Side-chain swaps in a minibinder for an octanoyltransferase

The target is the BPL/LPL catalytic domain of the octanoyltransferase from Deinococcus radiodurans.

Target sequence: VGGRPTLLLVEHPAVLTLGRKAQEGENIVVTREYLAAQGIDVFAVERGGDVTYHGPGQLVAYAIFPVGRRVRDFLRLLENAVVTALGTLGLPDARPNPGYAGVYVDPREINGKTYDQKICSIGVAIKQNVALHGIGLNVCTNLDHFDLIVPCGLTDTQMTSVQREYDLRGLGSVSMEQAKKALTDAFALTFADYD

Starting minibinder: QPFKGNAYIFDMSTGEITIYNEKELREKAKEILREYPSIRYDASEEGLTWLLMVQVLLELLALQQ

This is the structural model for those sequences.
Amino acid sequence: VGGRPTLLLVEHPAVLTLGRKAQEGENIVVTREYLAAQGIDVFAVERGGDVTYHGPGQLVAYAIFPVGRRVRDFLRLLENAVVTALGTLGLPDARPNPGYAGVYVDPREINGKTYDQKICSIGVAIKQNVALHGIGLNVCTNLDHFDLIVPCGLTDTQMTSVQREYDLRGLGSVSMEQAKKALTDAFALTFADYD
Amino acid sequence: QPFKGNAYIFDMSTGEITIYNEKELREKAKEILREYPSIRYDASEEGLTWLLMVQVLLELLALQQ
């Protein structure tokens, strides 16, 4: 019944989703036969943007919220919630990146070149003033699967995950259950006064 | 490979959490497709993948906003 902001949390089996800019699959760099052999589905969605990957170890959160005319404020709140959750998970360097959607951790230099480290993807579709999509937080995601796509020609960005950052920092293991709790707590805090 | 995930629905206004396993989500999606003509996907009920079931649920939740 209307006006009840809702958060849907899932993991997906391995899938490439085709946003409105990529409906013909043009940014997938392997054959559909290769994807099928790997058990990776391809699925067109109404999300804005290009192609992306979802799969086990990625916590997907759909924020089904009335957005109205405040889409930029909504996107900022999504980023803030994720930053808060990552701080709880021991990654205090999490931050948004001006000019690009998503949440990042500290960049890394690899062979003399600096790469932004994207840990959470954000994509939003608005239907009848309600947001339908949200975030994909890489918790213990198989990051090699991002190599199957070339999203928007981003050459200075690598995908990372909470588990990869833990490995690099010697922090042990993270679980999907820890991430779900951190994220739901962060959403409750961040959206406490949201209409 | 069988996927064994759950769908967690968190009502931000009440704090209530509803959890559907795959079987429960499949039954819910079938119910939604029967009861809500405005929610349409080009797949039979027997062809519902996990992603499609989630999309069907998303559409219902959006209608209830």
């Amino acid at each position: 019944v209307g006006g009840r902001p809702t958060l849907l949390l899932v993991e997906h089996p391995a899938v490439l989703t085709l946003g409105r800019k990529a409906q013909e699959g043009e940014n997938i760099v392997v054959t559909r036969e290769y994807l099928a052999a790997q058990g990776i589905d391809v699925f067109a969605v109404e999300r804005g943007g290009d192609v992306t990957y979802h799969g086990p170890g990625q916590l997907v959160a759909y924020a089904i919220f009335p957005v109205g005319r405040r889409v930029r404020d909504f996107l900022r709140l999504l980023e803030n919630a994720v930053v808060t959750a990552l701080g709880t998970l021991g990654l205090p360097d999490a931050r948004p990146n001006p000019g690009y959607a998503g949440v990042y951790v500290d960049p890394r230099e690899i062979n003399g070149k600096t790469y932004d480290q994207k840990i959470c993807s954000i994509g939003v579709a608005i239907k009848q003033n309600v947001a339908l999509h949200g975030i994909g937080l890489n918790v213990c995601t198989n990051l090699d699967h991002f190599d199957l796509i070339v999203p928007c020609g981003l050459t200075d960005t690598q995908m990372t995950s909470v588990q990869r950052e833990y490995d690099l920092r010697g922090l042990g293991s993270v679980s999907m259950e820890q991430a779900k709790k951190a994220l739901t707590d962060a959403f409750a805090l961040t959206f406490a006064d949201y209409d | 490979q069988p996927f064994k995930g759950n769908a967690y629905i968190f009502d931000m206004s009440t704090g209530e959490i509803t959890i559907y396993n795959e079987k429960e989500l499949r039954e819910k999606a079938k119910e939604i497709l029967r009861e809500y003509p405005s929610i349409r996907y080009d797949a039979s009920e027997e062809g519902l993948t996990w992603l499609l079931m989630v999309q069907v649920l998303l559409e219902l939740l959006a209608l209830q906003q």

All structures and effects described here come from a prediction model, not from measurement, and real binding may differ.

The first candidate combined M12W, L58A, L61I and A62I, and predicted affinity decreased sharply from the start. Binder Trp12 kept the backbone hydrogen bond to target Pro5 and reached Tyr194, but in the binder's second helix, Ala58 lost leucine's contacts with target Leu8, Tyr62 and Ile64. The whole binder also shifted, so no single swap could be blamed.

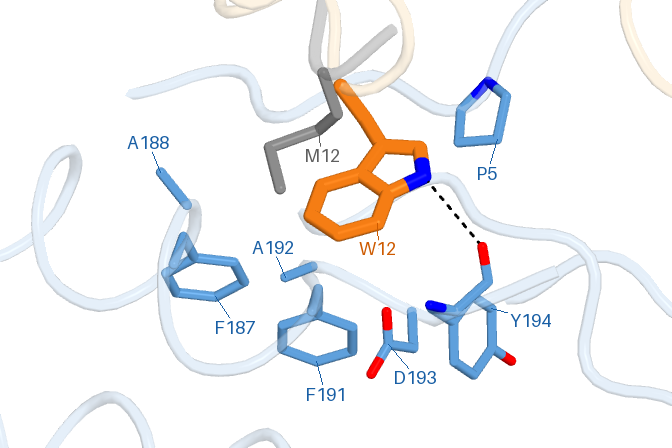
M12W beside target Pro5, Phe191 and Tyr194, with the old side chain gray, the new one orange and target residues blue. Here and below, any dashes link polar atoms that lie close in one sampled model; only those that persist from model to model count as bonds in the text.

F3D, A7D, L51N and Q65Y also brought a large decrease in predicted affinity. The model could not place this binder reliably, leaving its new contacts unknown. Binder Phe3 and Leu51 had both rested against target His12, and making them polar may have removed useful packing.

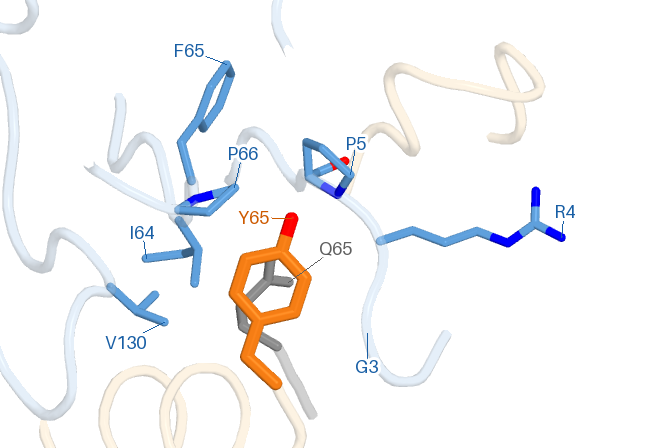
Q65Y near target Gly3, Arg4, Ile64 and Val130.

With F3L and Y8F, predicted affinity decreased. Binder Leu3 still touched target Pro13 but no longer Glu11 or His12. Phe8, on the binder's first strand, kept its backbone pairing with target Leu9 but lacked the hydroxyl to hydrogen-bond with Lys180. Either loss could have contributed.

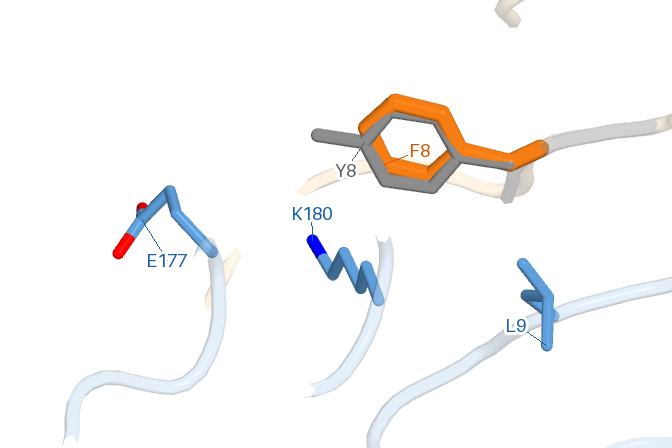
Y8F beside target Leu9, Glu177 and Lys180.

Next came V54R, Q55G and L58I, and predicted affinity decreased steeply. Binder Arg54 formed hydrogen bonds with target His12 and Tyr62, but the binder's N-terminal loop rearranged. A long, charged side chain may fit poorly where valine sat, and glycine tends to destabilize helices. The start remained the best design so far.

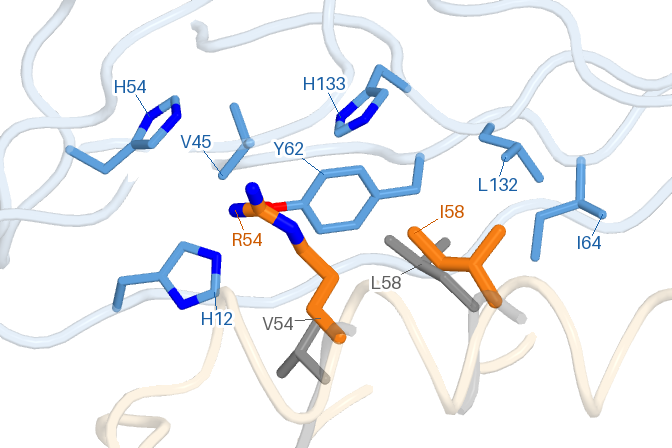
V54R and L58I against target His12, Tyr62, Ile64 and Leu132.

A candidate carrying N6R, F10L, S13K and L58V increased predicted affinity. Binder Lys13 lay against target Pro5, which serine had only grazed, and binder Leu10 preserved the pairing with target Leu7. Binder Val58 gave up target Leu8 but held Tyr62 and Ile64, while binder Gln55 gained a hydrogen bond to that tyrosine. The new contacts may explain the gain, and all four swaps were carried forward.

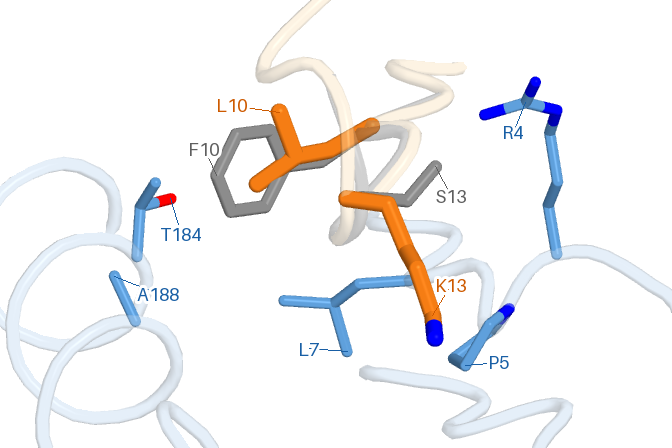
F10L and S13K near target Arg4, Pro5 and Leu7.

Adding F3L, K4R and L51F increased predicted affinity slightly. Like leucine, binder Phe51 covered target His12 and Phe43, but its ring also reached Val15, Thr17 and Val45, plausibly filling that patch better. In the binder's loop, Leu3 and Arg4 made backbone hydrogen bonds to target Glu11. This became the best design so far.

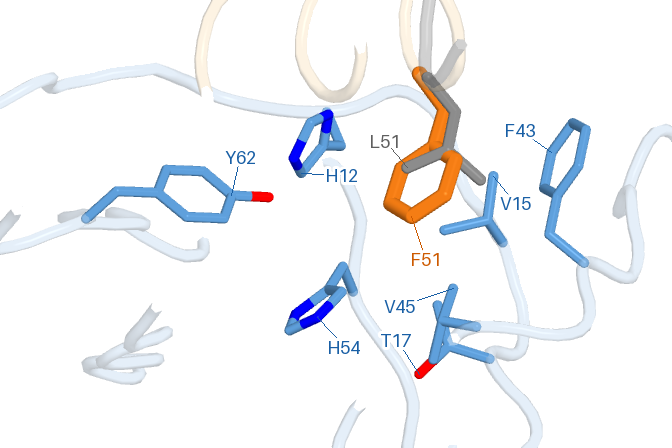
L51F among target His12, Val15, Thr17, Phe43 and Val45.

Q1N, R6D, F51I and E59D gave a slight decrease in predicted affinity. Binder Ile51 fell short of target Val15, Thr17 and Val45, and binder Asp59 lost the salt bridge that the longer glutamate had made with target Lys127. Both changes suggested that reach matters along this helix.

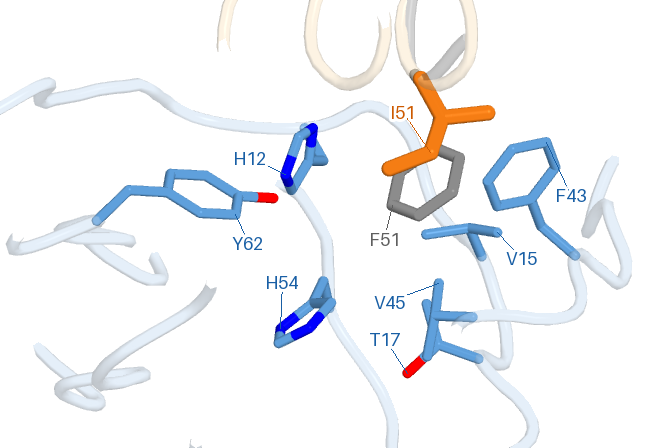
F51I among target His12, Val15, Thr17, Phe43 and Val45.

Y8F was then combined with E35K and Y36N, leaving predicted affinity about the same. Binder Tyr8 had already lost its hydrogen bond to target Lys180 in the best design so far, so removing the hydroxyl probably cost little. Binder positions 35 and 36 made no lasting contact with the target before or after.

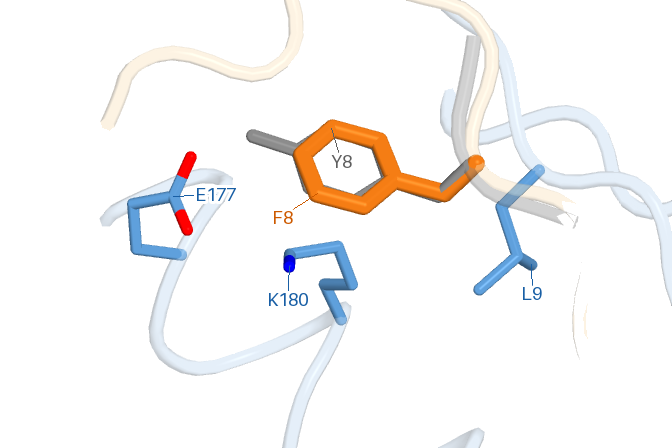
Y8F with target Leu9 and Lys180 alongside.

After Q1R, A7L and L10H, predicted affinity was essentially unchanged. The binder's new Leu7 gained contact with target Leu8 and Val10, while binder Arg1 lost glutamine's contact with target Glu177. Binder His10 retained the hydrogen bond to target Leu7, which needs only backbone atoms. None of these swaps was kept.

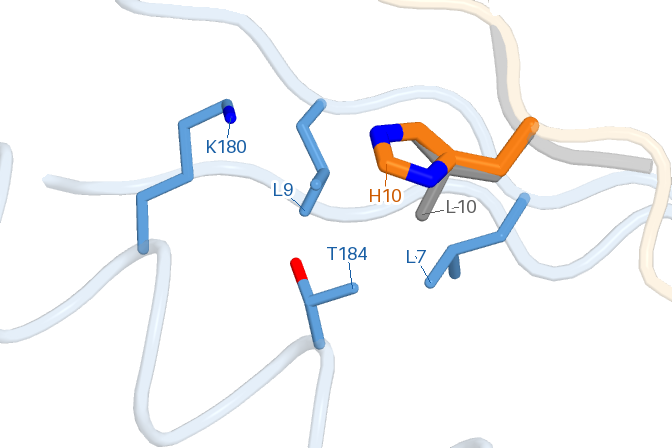
L10H near target Leu7, Leu9 and Thr184.

The candidate with Q1Y, L10V, Q55L and V58R also held predicted affinity level. Binder Arg58 still leaned on target Tyr62 and Ile64 and added hydrogen bonds to His133 and the Leu132 backbone. Binder Leu55, however, could not hydrogen-bond to target Tyr62 as glutamine had. Gains and losses may have cancelled, and the candidate was set aside.

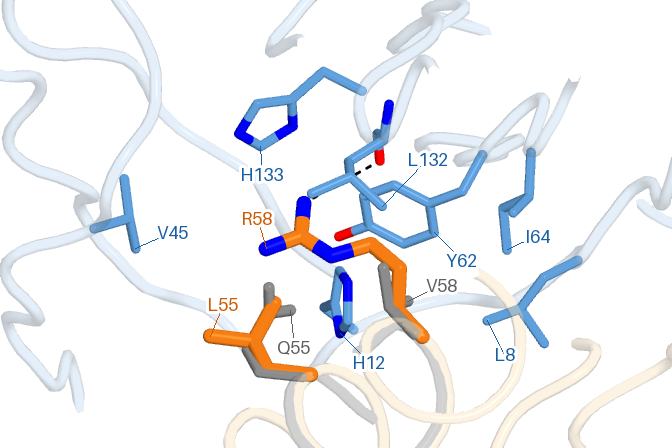
V58R and Q55L beside target Tyr62, Ile64, Leu132 and His133.

Pairing Y8F with L52I produced a slight increase in predicted affinity. Binder Phe8 met target Leu9 and Lys180 as tyrosine had, and binder Ile52 took over leucine's contact with target Phe43, so the contacts offered no clear explanation. Both swaps joined the best design so far.

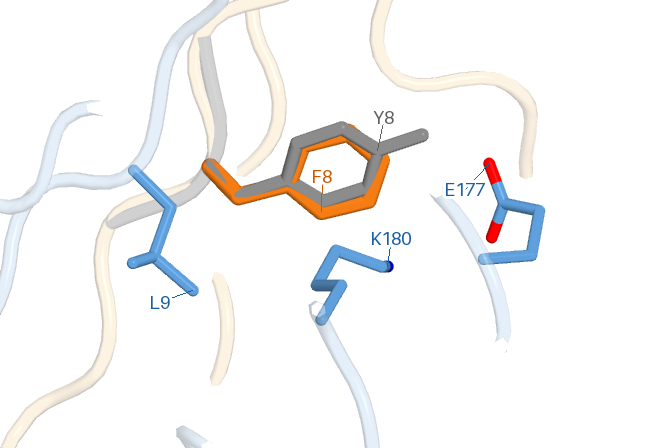
Y8F next to target Leu9, Glu177 and Lys180.

F8T and F51N decreased predicted affinity. Binder Thr8 maintained the strand pairing and added a hydrogen bond to target Lys180. Binder Asn51 hydrogen-bonded to target His12 but lost Thr17 and Val45. The new polar bonds apparently did not make up for the missing aromatic rings.

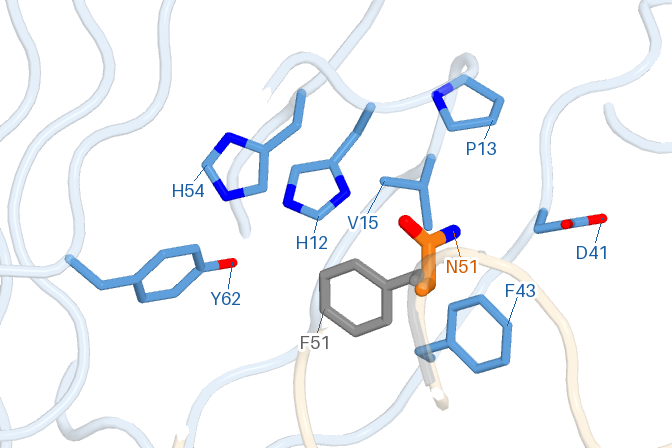
F51N among target His12, Val15 and Phe43.

With L10K and D11N, predicted affinity hardly moved. Binder Lys10 kept the backbone bond to target Leu7 while its side chain met Thr184. Neutral Asn11 on the binder gave up the salt bridge to target Arg4, suggesting that this charge pair was not essential. Neither swap was retained.

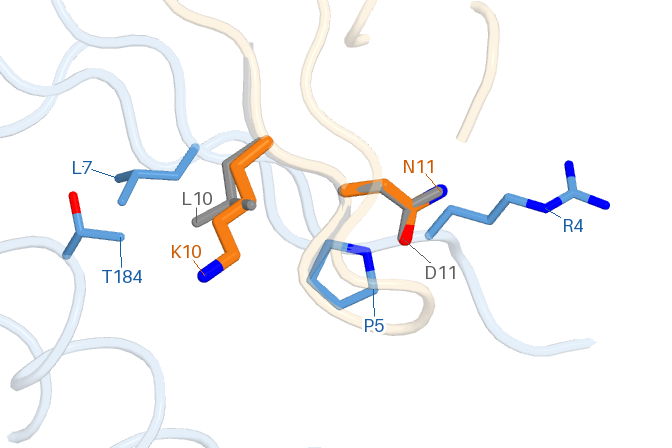
L10K and D11N near target Arg4, Leu7 and Thr184.

Combining F8L, I9A, F51V and Q65F led to a decrease in predicted affinity. Phe65, at the binder's C-terminus, spread onto target Pro5, Ile64 and Pro66 but dropped the hydrogen bond to the target's Arg4 backbone. Binder Val51 lost target Thr17 and Val45, and binder Leu8 lost target Lys180. These losses may have outweighed the extra packing.

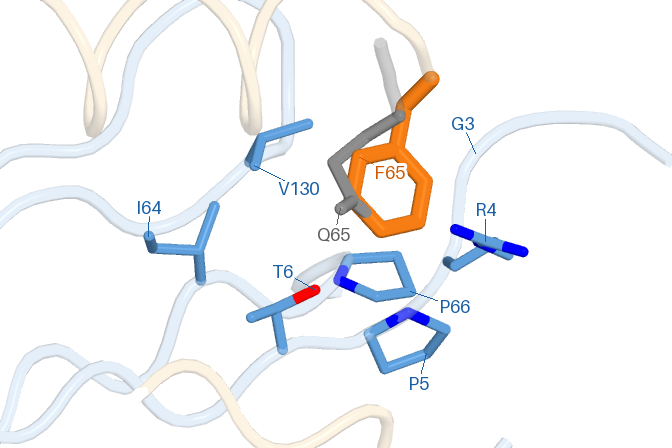
Q65F beside target Arg4, Pro5, Ile64, Pro66 and Val130.

P2H and L10T made little difference to predicted affinity and were not kept. Binder His2, like proline, only brushed target Glu177. Binder Thr10 lost side-chain contact with target Leu7 but preserved the backbone bond, as every residue tried there had.

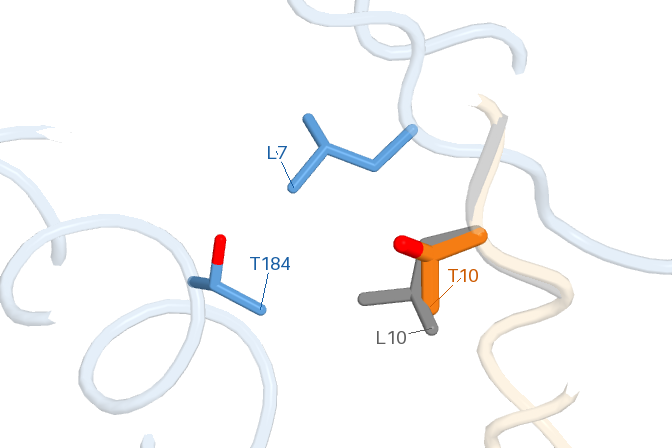
L10T near target Leu7 and Thr184.

L3K with V54F decreased predicted affinity sharply. Binder Lys3 lost leucine's hold on target Leu9 and Val10. Binder Phe54 added contact with target Leu8, but Trp50, one turn away on the binder's helix, lost both its packing and its hydrogen bond with target His12. The larger ring may have crowded the tryptophan.

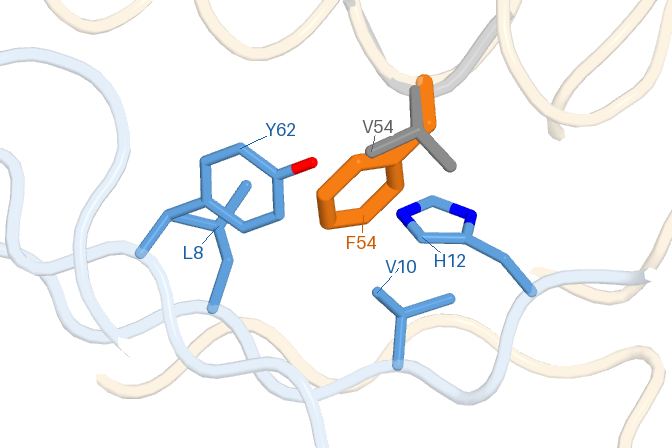
V54F against target Leu8, Val10, His12 and Tyr62.

For L3V, R6W, Q55I and V58F, the result was a large decrease in predicted affinity. Binder Trp6 and Phe58 both touched more of the target, yet binder Ile55 lost the hydrogen bond to target Tyr62, binder Trp50 lost its bond to the target's Glu11 backbone, and binder Val3 withdrew from target Leu9 and Val10. The added bulk may have disturbed an existing fit.

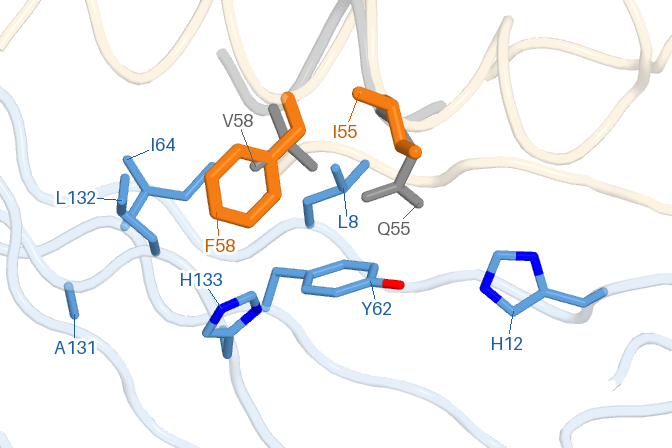
V58F and Q55I beside target Leu8, Tyr62, Ile64 and His133.

The best design overall was the candidate that added Y8F and L52I, on top of F3L, K4R, N6R, F10L, S13K, L51F and L58V. Its predicted affinity was far higher than that of the start, and its interface was modelled with confidence.

Final sequence: QPLRGRAFILDMKTGEITIYNEKELREKAKEILREYPSIRYDASEEGLTWFIMVQVLVELLALQQ

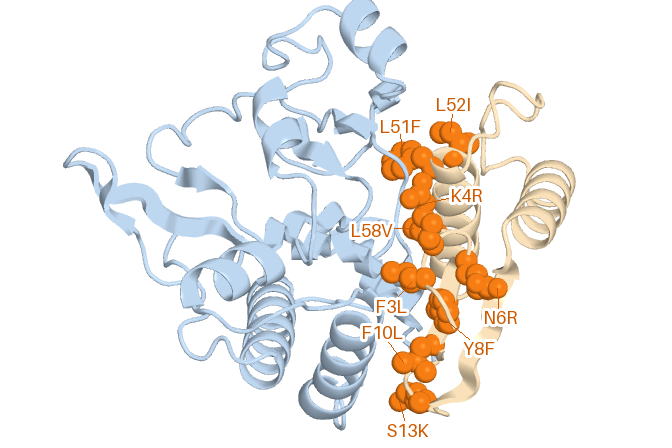
The final complex, with the target pale blue, the binder pale orange and side chains that differ from the start as orange spheres.

The predictions favor a binder that pairs a strand with the target and lays a helix alongside it. Binder positions 8, 10 and 12 make backbone hydrogen bonds to target Leu9, Leu7 and Pro5. Position 10 accepts varied side chains, while in the best design binder Phe8 lies against target Lys180 and binder Met12 reaches the hydrophobic target residues Phe65 and Phe187.

On the helix, the favored set is Trp50 against target His12, an aromatic Phe51 spanning the patch around target Phe43, a compact Val54, and a polar Gln55 bonding to target Tyr62. Binder Val58 and Leu61 cover target Ile64, and binder Glu59 is long enough to pair with target Lys127.

Because the swaps came in groups, these preferences remain inferences. With that limit, the predictions argue against smaller or polar residues at binder position 51, bulky ones at 54, and probably alanine or phenylalanine at 58, although flexible arginine was tolerated there. They favor keeping the hydrogen bonds of binder Trp50 over adding contact at their expense.